Designing a minibinder against a flagellar dynein light chain

A tryptophan, with a broad ring for packing and a ring nitrogen that can donate a hydrogen bond, is the landmark of this binding site. The target is the 11 kDa light chain of flagellar outer arm dynein from Chlamydomonas reinhardtii, and the binder is a helical miniprotein of 72 residues. Every structure and effect described here rests on a computed prediction of the interface, not on measurement.

Target sequence: MADEKEQQGEQGYQLQSQHFYKIITSYMPESFEQDAVQIALIAVDKYRQLKDIAFYIKHEYDKKYPGSGKATEGVYHCIVGKSFASAVSHETRQFIHMKVDTYHVILWKSKDTPFTPGGE

Starting binder sequence: SNAFLFEEGQLSEETVYDIADLIRAQVPHDPDNEEQYARVRRILRELLEIMGVDPKYIPAYIDLISDLIFNQ

Predicted starting complex, target first:
Amino acid sequence: MADEKEQQGEQGYQLQSQHFYKIITSYMPESFEQDAVQIALIAVDKYRQLKDIAFYIKHEYDKKYPGSGKATEGVYHCIVGKSFASAVSHETRQFIHMKVDTYHVILWKSKDTPFTPGGE
Amino acid sequence: SNAFLFEEGQLSEETVYDIADLIRAQVPHDPDNEEQYARVRRILRELLEIMGVDPKYIPAYIDLISDLIFNQ
């Protein structure tokens, strides 16, 4: 019996399991990291345009992790593209750089305000 | 002079336009608001630093991309 029918190949199920992903660099707690990966897998499964994928990831992440930032903008930002240089800076920001299929995804938390000793 | 921003592999032209479109979609577009303009430039600086862009090119990329975001 092949199956289970509608579940055979439950297309949503198999498609999610068929996406390749790899975390390239991560500077965030492990649970935050795992959430970012899951949201990105859903986004790539649901949308085809970079703009829609990035917006979905940012929006869902802002909903799950609302910070103390601006109420209408959220505090996270996301870009998605096919050719990025390596992400290397991470000492002052929560961020993750991952690859999902052929897309590079960078998701990071903006600082609430710029801070320097002089504020200058 | 800015032509080398696309040639040297710092960021491709496609990446620059993609960044502009993606950032525009994620922040309010209010060019008359100086706070909004400054916020977009900070977001761009954060991103370019994360992407490892050579710091000497970051100001030029910020100017280029913010111009695409606000004057397009």

The binder initially engages mainly through two helices. On helix 2, Leu22 lies against target Leu50, Lys51, Ile79 and Val80, while Gln26 hydrogen bonds to the backbone of target Cys78. On helix 3, Leu47 and Ile50 cover the target's tryptophan, Trp108, and Glu46 hydrogen bonds to it. Binder Glu46 and Glu49 both form salt bridges with target Arg93.

Each round alters the template, meaning the best design so far. Changes are always in the binder, and residues are the binder's unless assigned to the target.

Round 1. L22W+R42Y+M51W is predicted to diminish binding greatly. In the template, Leu22 fits between a target helix and strand, Met51 rests on target Phe84, and Arg42 only grazes the target. The variant cannot be placed reliably, so its contacts are unknown. The tryptophans may be too bulky, but no change is tested separately. The starting design remains the template.

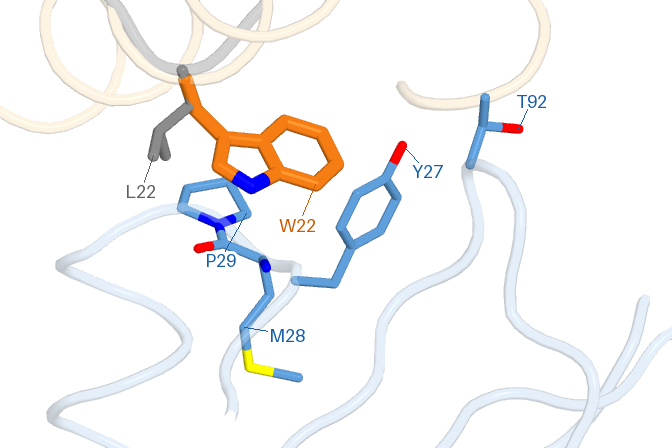
L22W near target Tyr27, Met28, Pro29 and Thr92, with the earlier binder superimposed; close-ups show old side chains in gray, new ones in orange and target residues in blue. Dashes in these pictures mark polar contacts in a single prediction; a bond that most other predictions lack is treated as absent in the text.

Round 2. Predicted affinity is far lower with L22M+Q26Y+E46Y+I50L, and the set is dropped. No dependable binding arrangement emerges. Tyrosines replace both the Gln26 amide that bonds to target Cys78 and the Glu46 carboxylate that engages target Arg93, Trp108, Ser110 and Lys111. Losing that polar network is a plausible cause, although the milder changes at 22 and 50 could contribute.

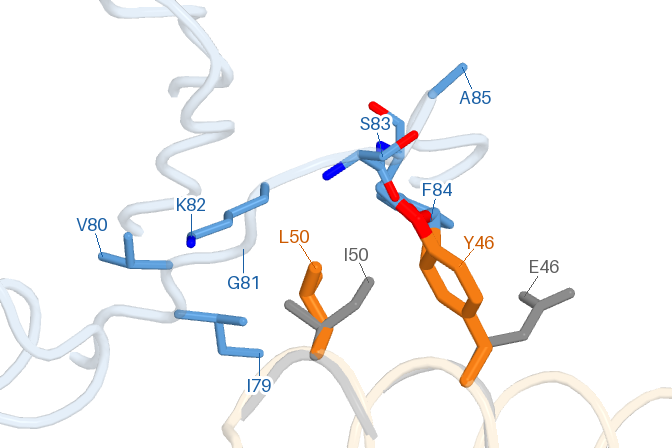
I50L and E46Y, with the earlier binder superimposed, beside target residues Ile79 through Ala85.

Round 3. Q36R is computed to be favorable and enters the template. Gln36 only brushes target Glu73, Arg36 makes no lasting target contact, and the salt bridge from Glu46 to target Arg93 disappears. The contacts therefore do not explain the gain, even though it clearly belongs to this one change.

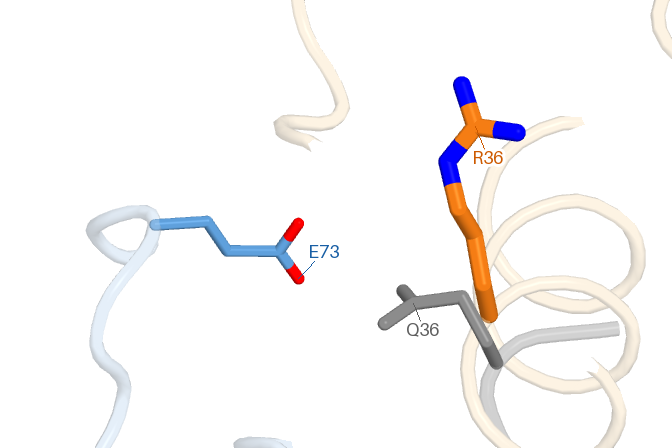
Q36R shown with target Glu73.

Round 4. V27I+R39E+M51F leaves predicted affinity about the same, so the template stands. The binder shifts, bringing loop residue Ile27 against target Ile79, and Phe51 reaches target Ile106 as well as Phe84. Meanwhile, reversing the charge at 39 removes its salt bridge to target Glu73. Added nonpolar packing may offset the lost pairing.

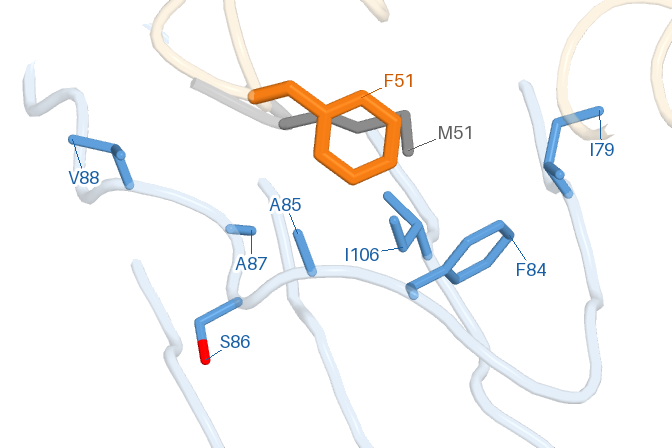
M51F among target Ile79, Phe84, Val88 and Ile106.

Round 5. L47F is computed to be unfavorable and is not kept. Leu47 on helix 3 sits against target Ile79 and Trp108; phenylalanine retains both and adds target Phe84 and Ile106. However, neighboring Glu46 stops packing against target Arg93 and Trp108. The larger ring may disturb the fit next door, which shows why a change must be judged beyond its own contacts.

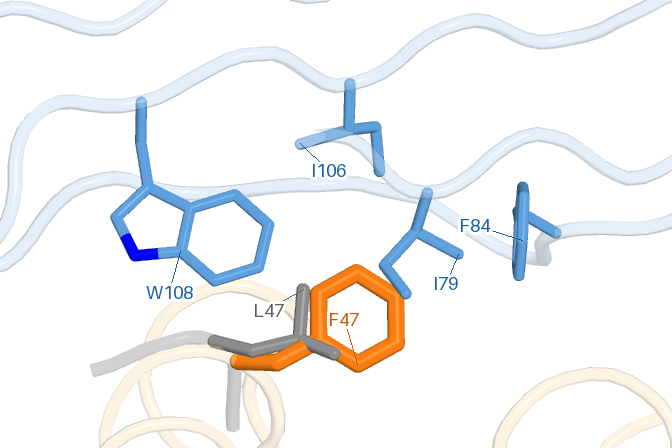
L47F with target Ile79, Phe84, Ile106 and Trp108.

Round 6. E35L is computed to be neutral, and the template is unchanged. Whether glutamate or leucine, this helix 3 residue only skims target Phe115. Nearby Arg42 gains packing against target Lys111 and Phe115 without evident benefit. A nonpolar side chain presumably offers little where it buries so little surface.

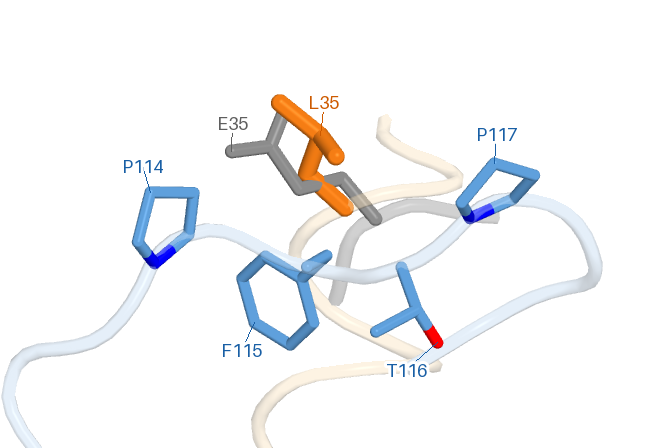
E35L beside target Pro114, Phe115, Thr116 and Pro117.

Round 7. With V16I+D18I+R39I+M51F, predicted affinity is much lower, and nothing carries forward. Position 16 stays off the target and Ile18 hardly reaches it. Ile39 still touches target Glu73 but cannot form arginine's salt bridge. As the binder shifts, position 51 leaves target Phe84 for target Ala87 and Ile106. The lost pairing or the displacement may be responsible, despite a new bridge from Arg42 to target Glu73.

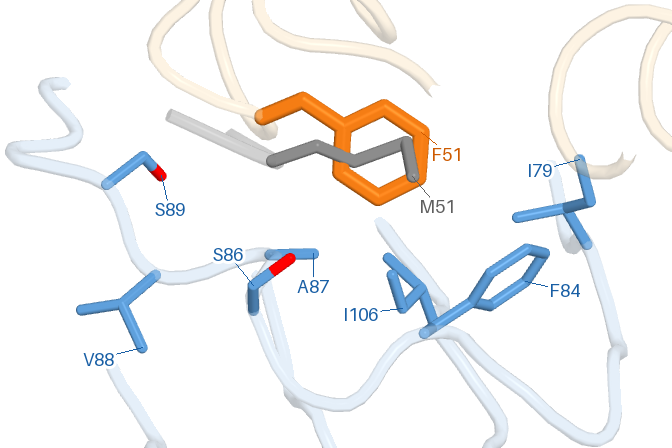
M51F with target Phe84, Ala87, Val88 and Ile106.

Round 8. D18W+E35Y+E46F+E49S is computed to be strongly unfavorable and is discarded. Asp18 and Glu35 make little contact in the template, whereas Glu46 hydrogen bonds to target Trp108, Ser110 and Lys111, and Glu49 pairs with target Arg93. The variant has no trustworthy placement. As in round 2, an aromatic ring replaces Glu46, suggesting without proving that its carboxylate matters.

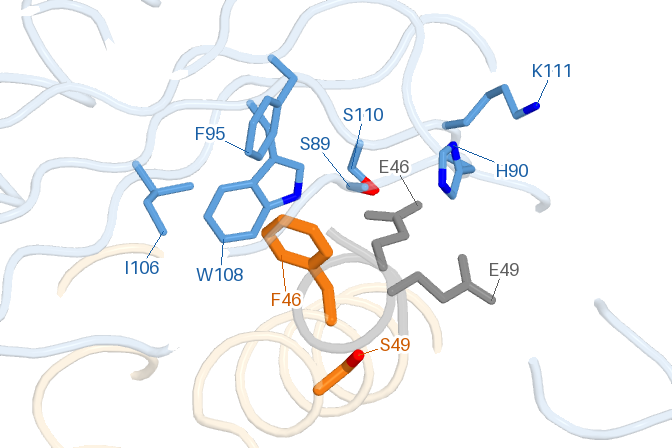
E46F and E49S near target His90, Phe95, Trp108 and Ser110.

Round 9. L22Y+I43Q+I50F+M51T is predicted to diminish binding sharply, so the template stays. Every replaced residue supplies nonpolar packing: Leu22 on target Ile79, Ile43 and Ile50 on target Trp108, and Met51 on target Phe84. The new complex is too uncertain to read. Enlarging some of these side chains while making others polar probably spoils the fit.

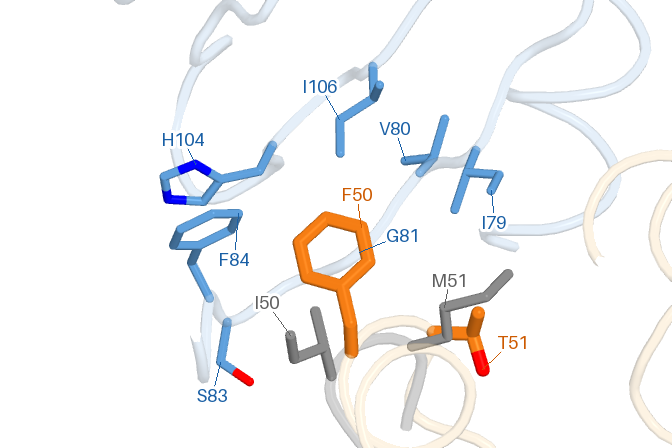
I50F and M51T near target Ile79, Phe84, His104 and Ile106, with the earlier binder overlaid.

Round 10. Predicted affinity barely moves with G52L, which is not adopted. Gly52, in the loop after helix 3, lightly touches target Val88, and leucine packs against it more fully. Elsewhere Thr15 gains a hydrogen bond to target Ser83, while Glu46 loses packing on target Trp108. These differences may cancel or simply be small.

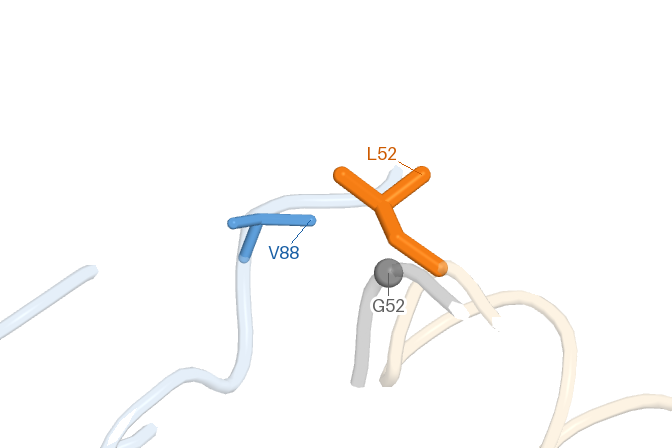
G52L next to target Val88.

Round 11. A3E+L22Q+N33D+Y37R is predicted to boost binding, and all four changes join the template. Gln22 preserves leucine's packing on target Leu50, Lys51 and Ile79, adds target Ala54, and hydrogen bonds to the backbone of target Val80. Gln26 also gains a hydrogen bond to target His77. Glutamine seems suited to this spot because its methylene groups can pack while its amide meets the strand backbone. The other changed positions have no persistent target contact, making L22Q the likeliest contributor, though it is not isolated.

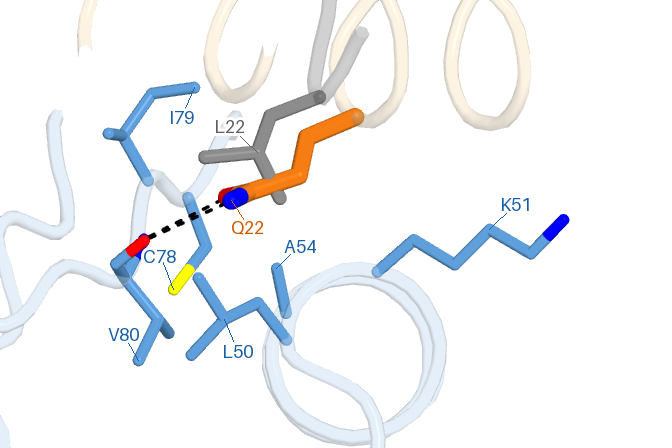
L22Q among target Leu50, Lys51, Ala54, Ile79 and Val80.

Round 12. Predicted affinity is lower for I19Y+Q22I+I23V+R42G, which is set aside. Ile22 packs much as glutamine does, but its side chain cannot hydrogen bond to target Val80. Tyr19 keeps contact with target Ile79, while the shorter Val23 nearly loses it. Gly42 gains backbone bonds to target Gly118 and Glu120, yet the links from Gln26 to target His77 and Glu49 to target Arg93 vanish. Bonds to the target's tail may be poor substitutes for central ones.

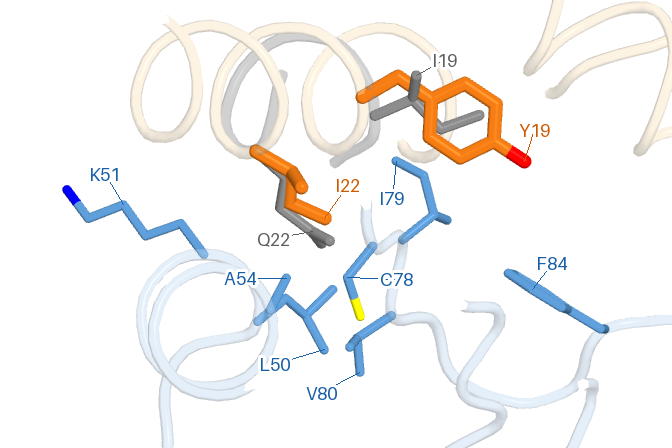
Q22I and I19Y with target Leu50, Lys51, Ile79, Val80 and Phe84.

Round 13. Q26Y+I43V+E49V is computed to be unfavorable, leaving the template as it is. Tyr26 spreads over target Phe55, Lys58, His59 and His77 and keeps the hydrogen bond to the last, but lacks glutamine's bond to the target Cys78 backbone. Val43 no longer reaches target Trp108, and Val49 trades a salt bridge with target Arg93 for contact with target His90. Any of these losses could outweigh the broader packing.

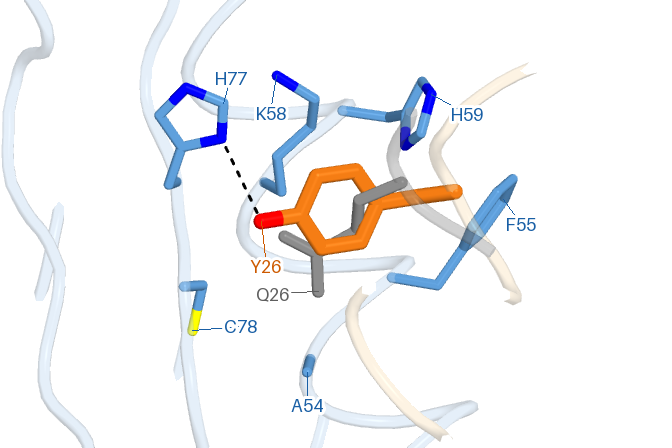
Q26Y beside target Phe55, Lys58, His59, His77 and Cys78.

Round 14. Q10G+V40I+S66A gives slightly higher predicted affinity and becomes the template. The positions lie in a loop, helix 3 and helix 4, respectively, and none holds a target contact before or after. Ala25 gains packing against target Lys51. A subtle adjustment within the binder is possible, but the contacts offer no direct explanation.

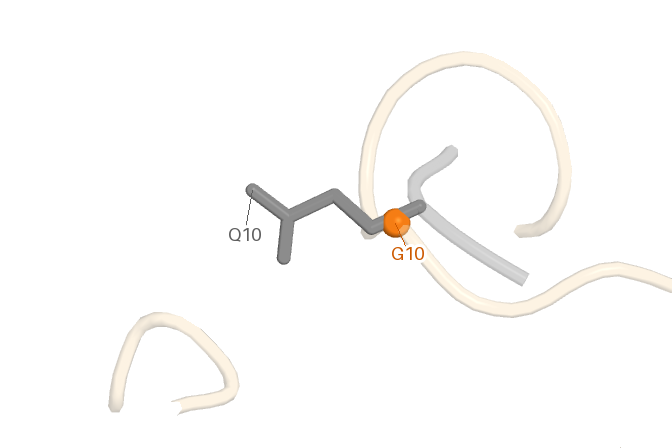
Q10G, with no target residue near enough to draw.

Round 15. Q22N+R36E+R39E+D67E is computed to be roughly neutral and is not retained. The shorter Asn22 keeps the hydrogen bond to target Val80, although its packing shrinks to target Ile79 alone. This fits the idea that the amide is the valuable feature here. Positions 36 and 67 stay clear of the target and 39 remains marginal. The contacts do not explain why giving up Arg36 is tolerated in this combination.

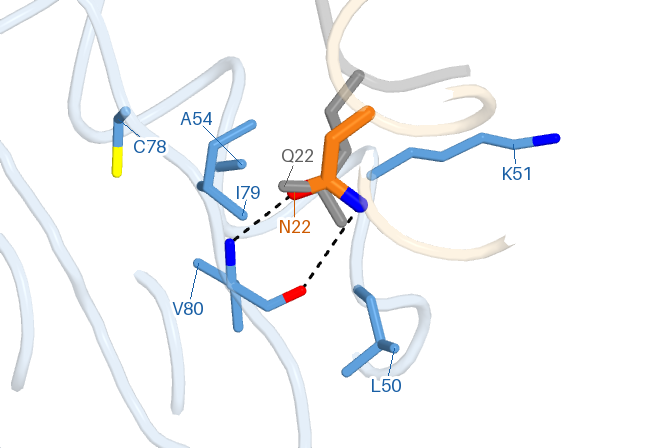
Q22N with target Leu50, Lys51, Ala54, Ile79 and Val80.

Round 16. I19V+D21E+E49Y has little effect on predicted binding, and the template holds. Val19 still meets target Ile79, and Glu21 forms a salt bridge with target Lys51, which the shorter aspartate scarcely reaches. Tyr49 gives up the bridge to target Arg93 for glancing contacts with target Ala87 and His90. The charge pair gained may balance the one lost.

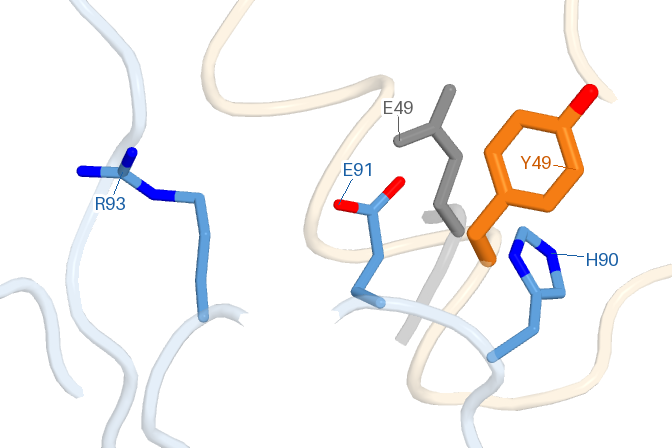
E49Y near target His90, Glu91 and Arg93.

Round 17. V27I+R39I+M51F is predicted to diminish binding and is rejected. Both isoleucines now press on target Glu73 from previously marginal positions, while Phe51, like methionine, rests on target Phe84. Gln26 loses its hydrogen bond to target His77, and Glu49 its bridge to target Arg93. Those losses, or nonpolar groups crowding a carboxylate, may account for the decline.

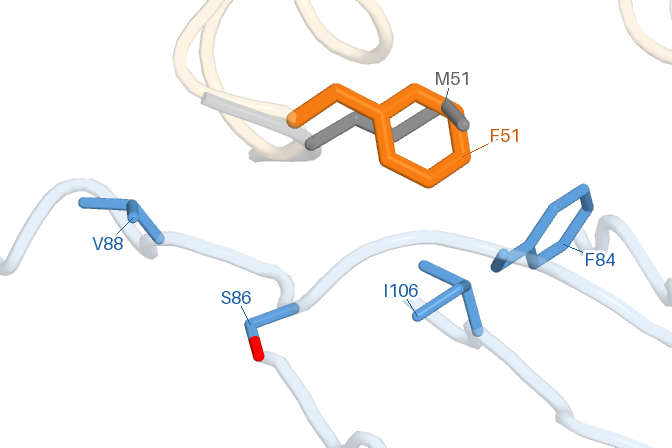
M51F with target Phe84, Ser86, Val88 and Ile106.

Round 18. E35L, tried on the present template, again leaves predicted affinity essentially level and is not kept. Leucine packs against target Pro117, where glutamate only brushes target Phe115. Salt bridges also appear from Arg39 to target Glu73 and Arg42 to target Asp112. Such peripheral contacts come and go between designs and seem to count for little.

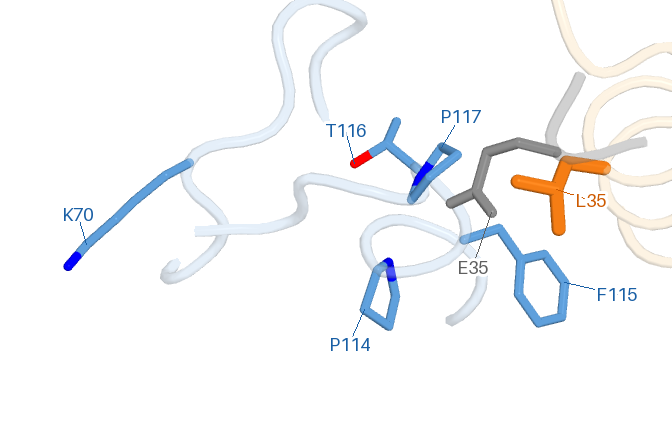
E35L near target Lys70, Phe115 and Pro117.

Round 19. R39E alone is computed to be unfavorable, so arginine stays. Arg39 lightly touches target Glu73; glutamate puts a like charge near it, though it also pairs with target Lys111. Gln26 loses its bond to target His77, and Ile43 its packing on target Trp108. Repulsion may contribute, but the neutral combinations containing R39E in rounds 4 and 15 suggest that the cost depends on the surrounding residues.

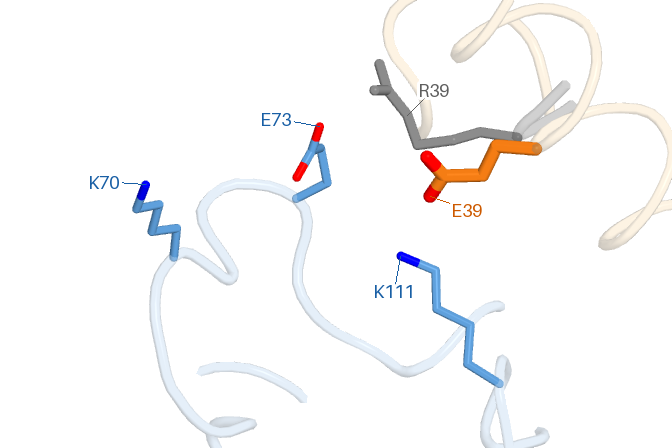
R39E with target Lys70, Glu73 and Lys111.

The best design overall is the template from round 14, whose predicted affinity is far higher than that of the start. It carries A3E+Q10G+L22Q+N33D+Q36R+Y37R+V40I+S66A.

Final binder sequence: SNEFLFEEGGLSEETVYDIADQIRAQVPHDPDDEERRARIRRILRELLEIMGVDPKYIPAYIDLIADLIFNQ

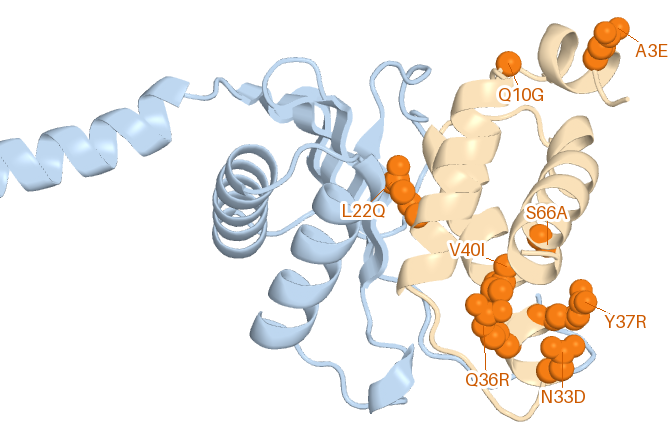
The whole final complex, with the target in pale blue, the binder in pale orange and side chains that differ from the start as orange spheres.

The predictions favor a binder that combines hydrogen bonds to the target's strand backbone with closely fitted nonpolar packing. On helix 2, this means amides at 22 and 26, directed at target Val80 and Cys78, with Ile19 and Ile23 against target Ile79. On helix 3, they favor Ile43, Leu47 and Ile50 around target Trp108, and Met51 on target Phe84. Beside that patch, Glu46 bonds to target Trp108, Ser110 and Lys111 and joins Glu49 in pairing with target Arg93. Single changes also support arginine over glutamine at 36 and over glutamate at 39.

The predictions discourage phenylalanine at 47 and, on the less direct evidence of combined changes, aromatic rings at 22, 26, 46 and 50 or isoleucine at 39. Extra nonpolar contact at 35 or 52 brings no predicted gain. Above all, they argue against trading the central hydrogen bonds for larger side chains that merely touch more of the target.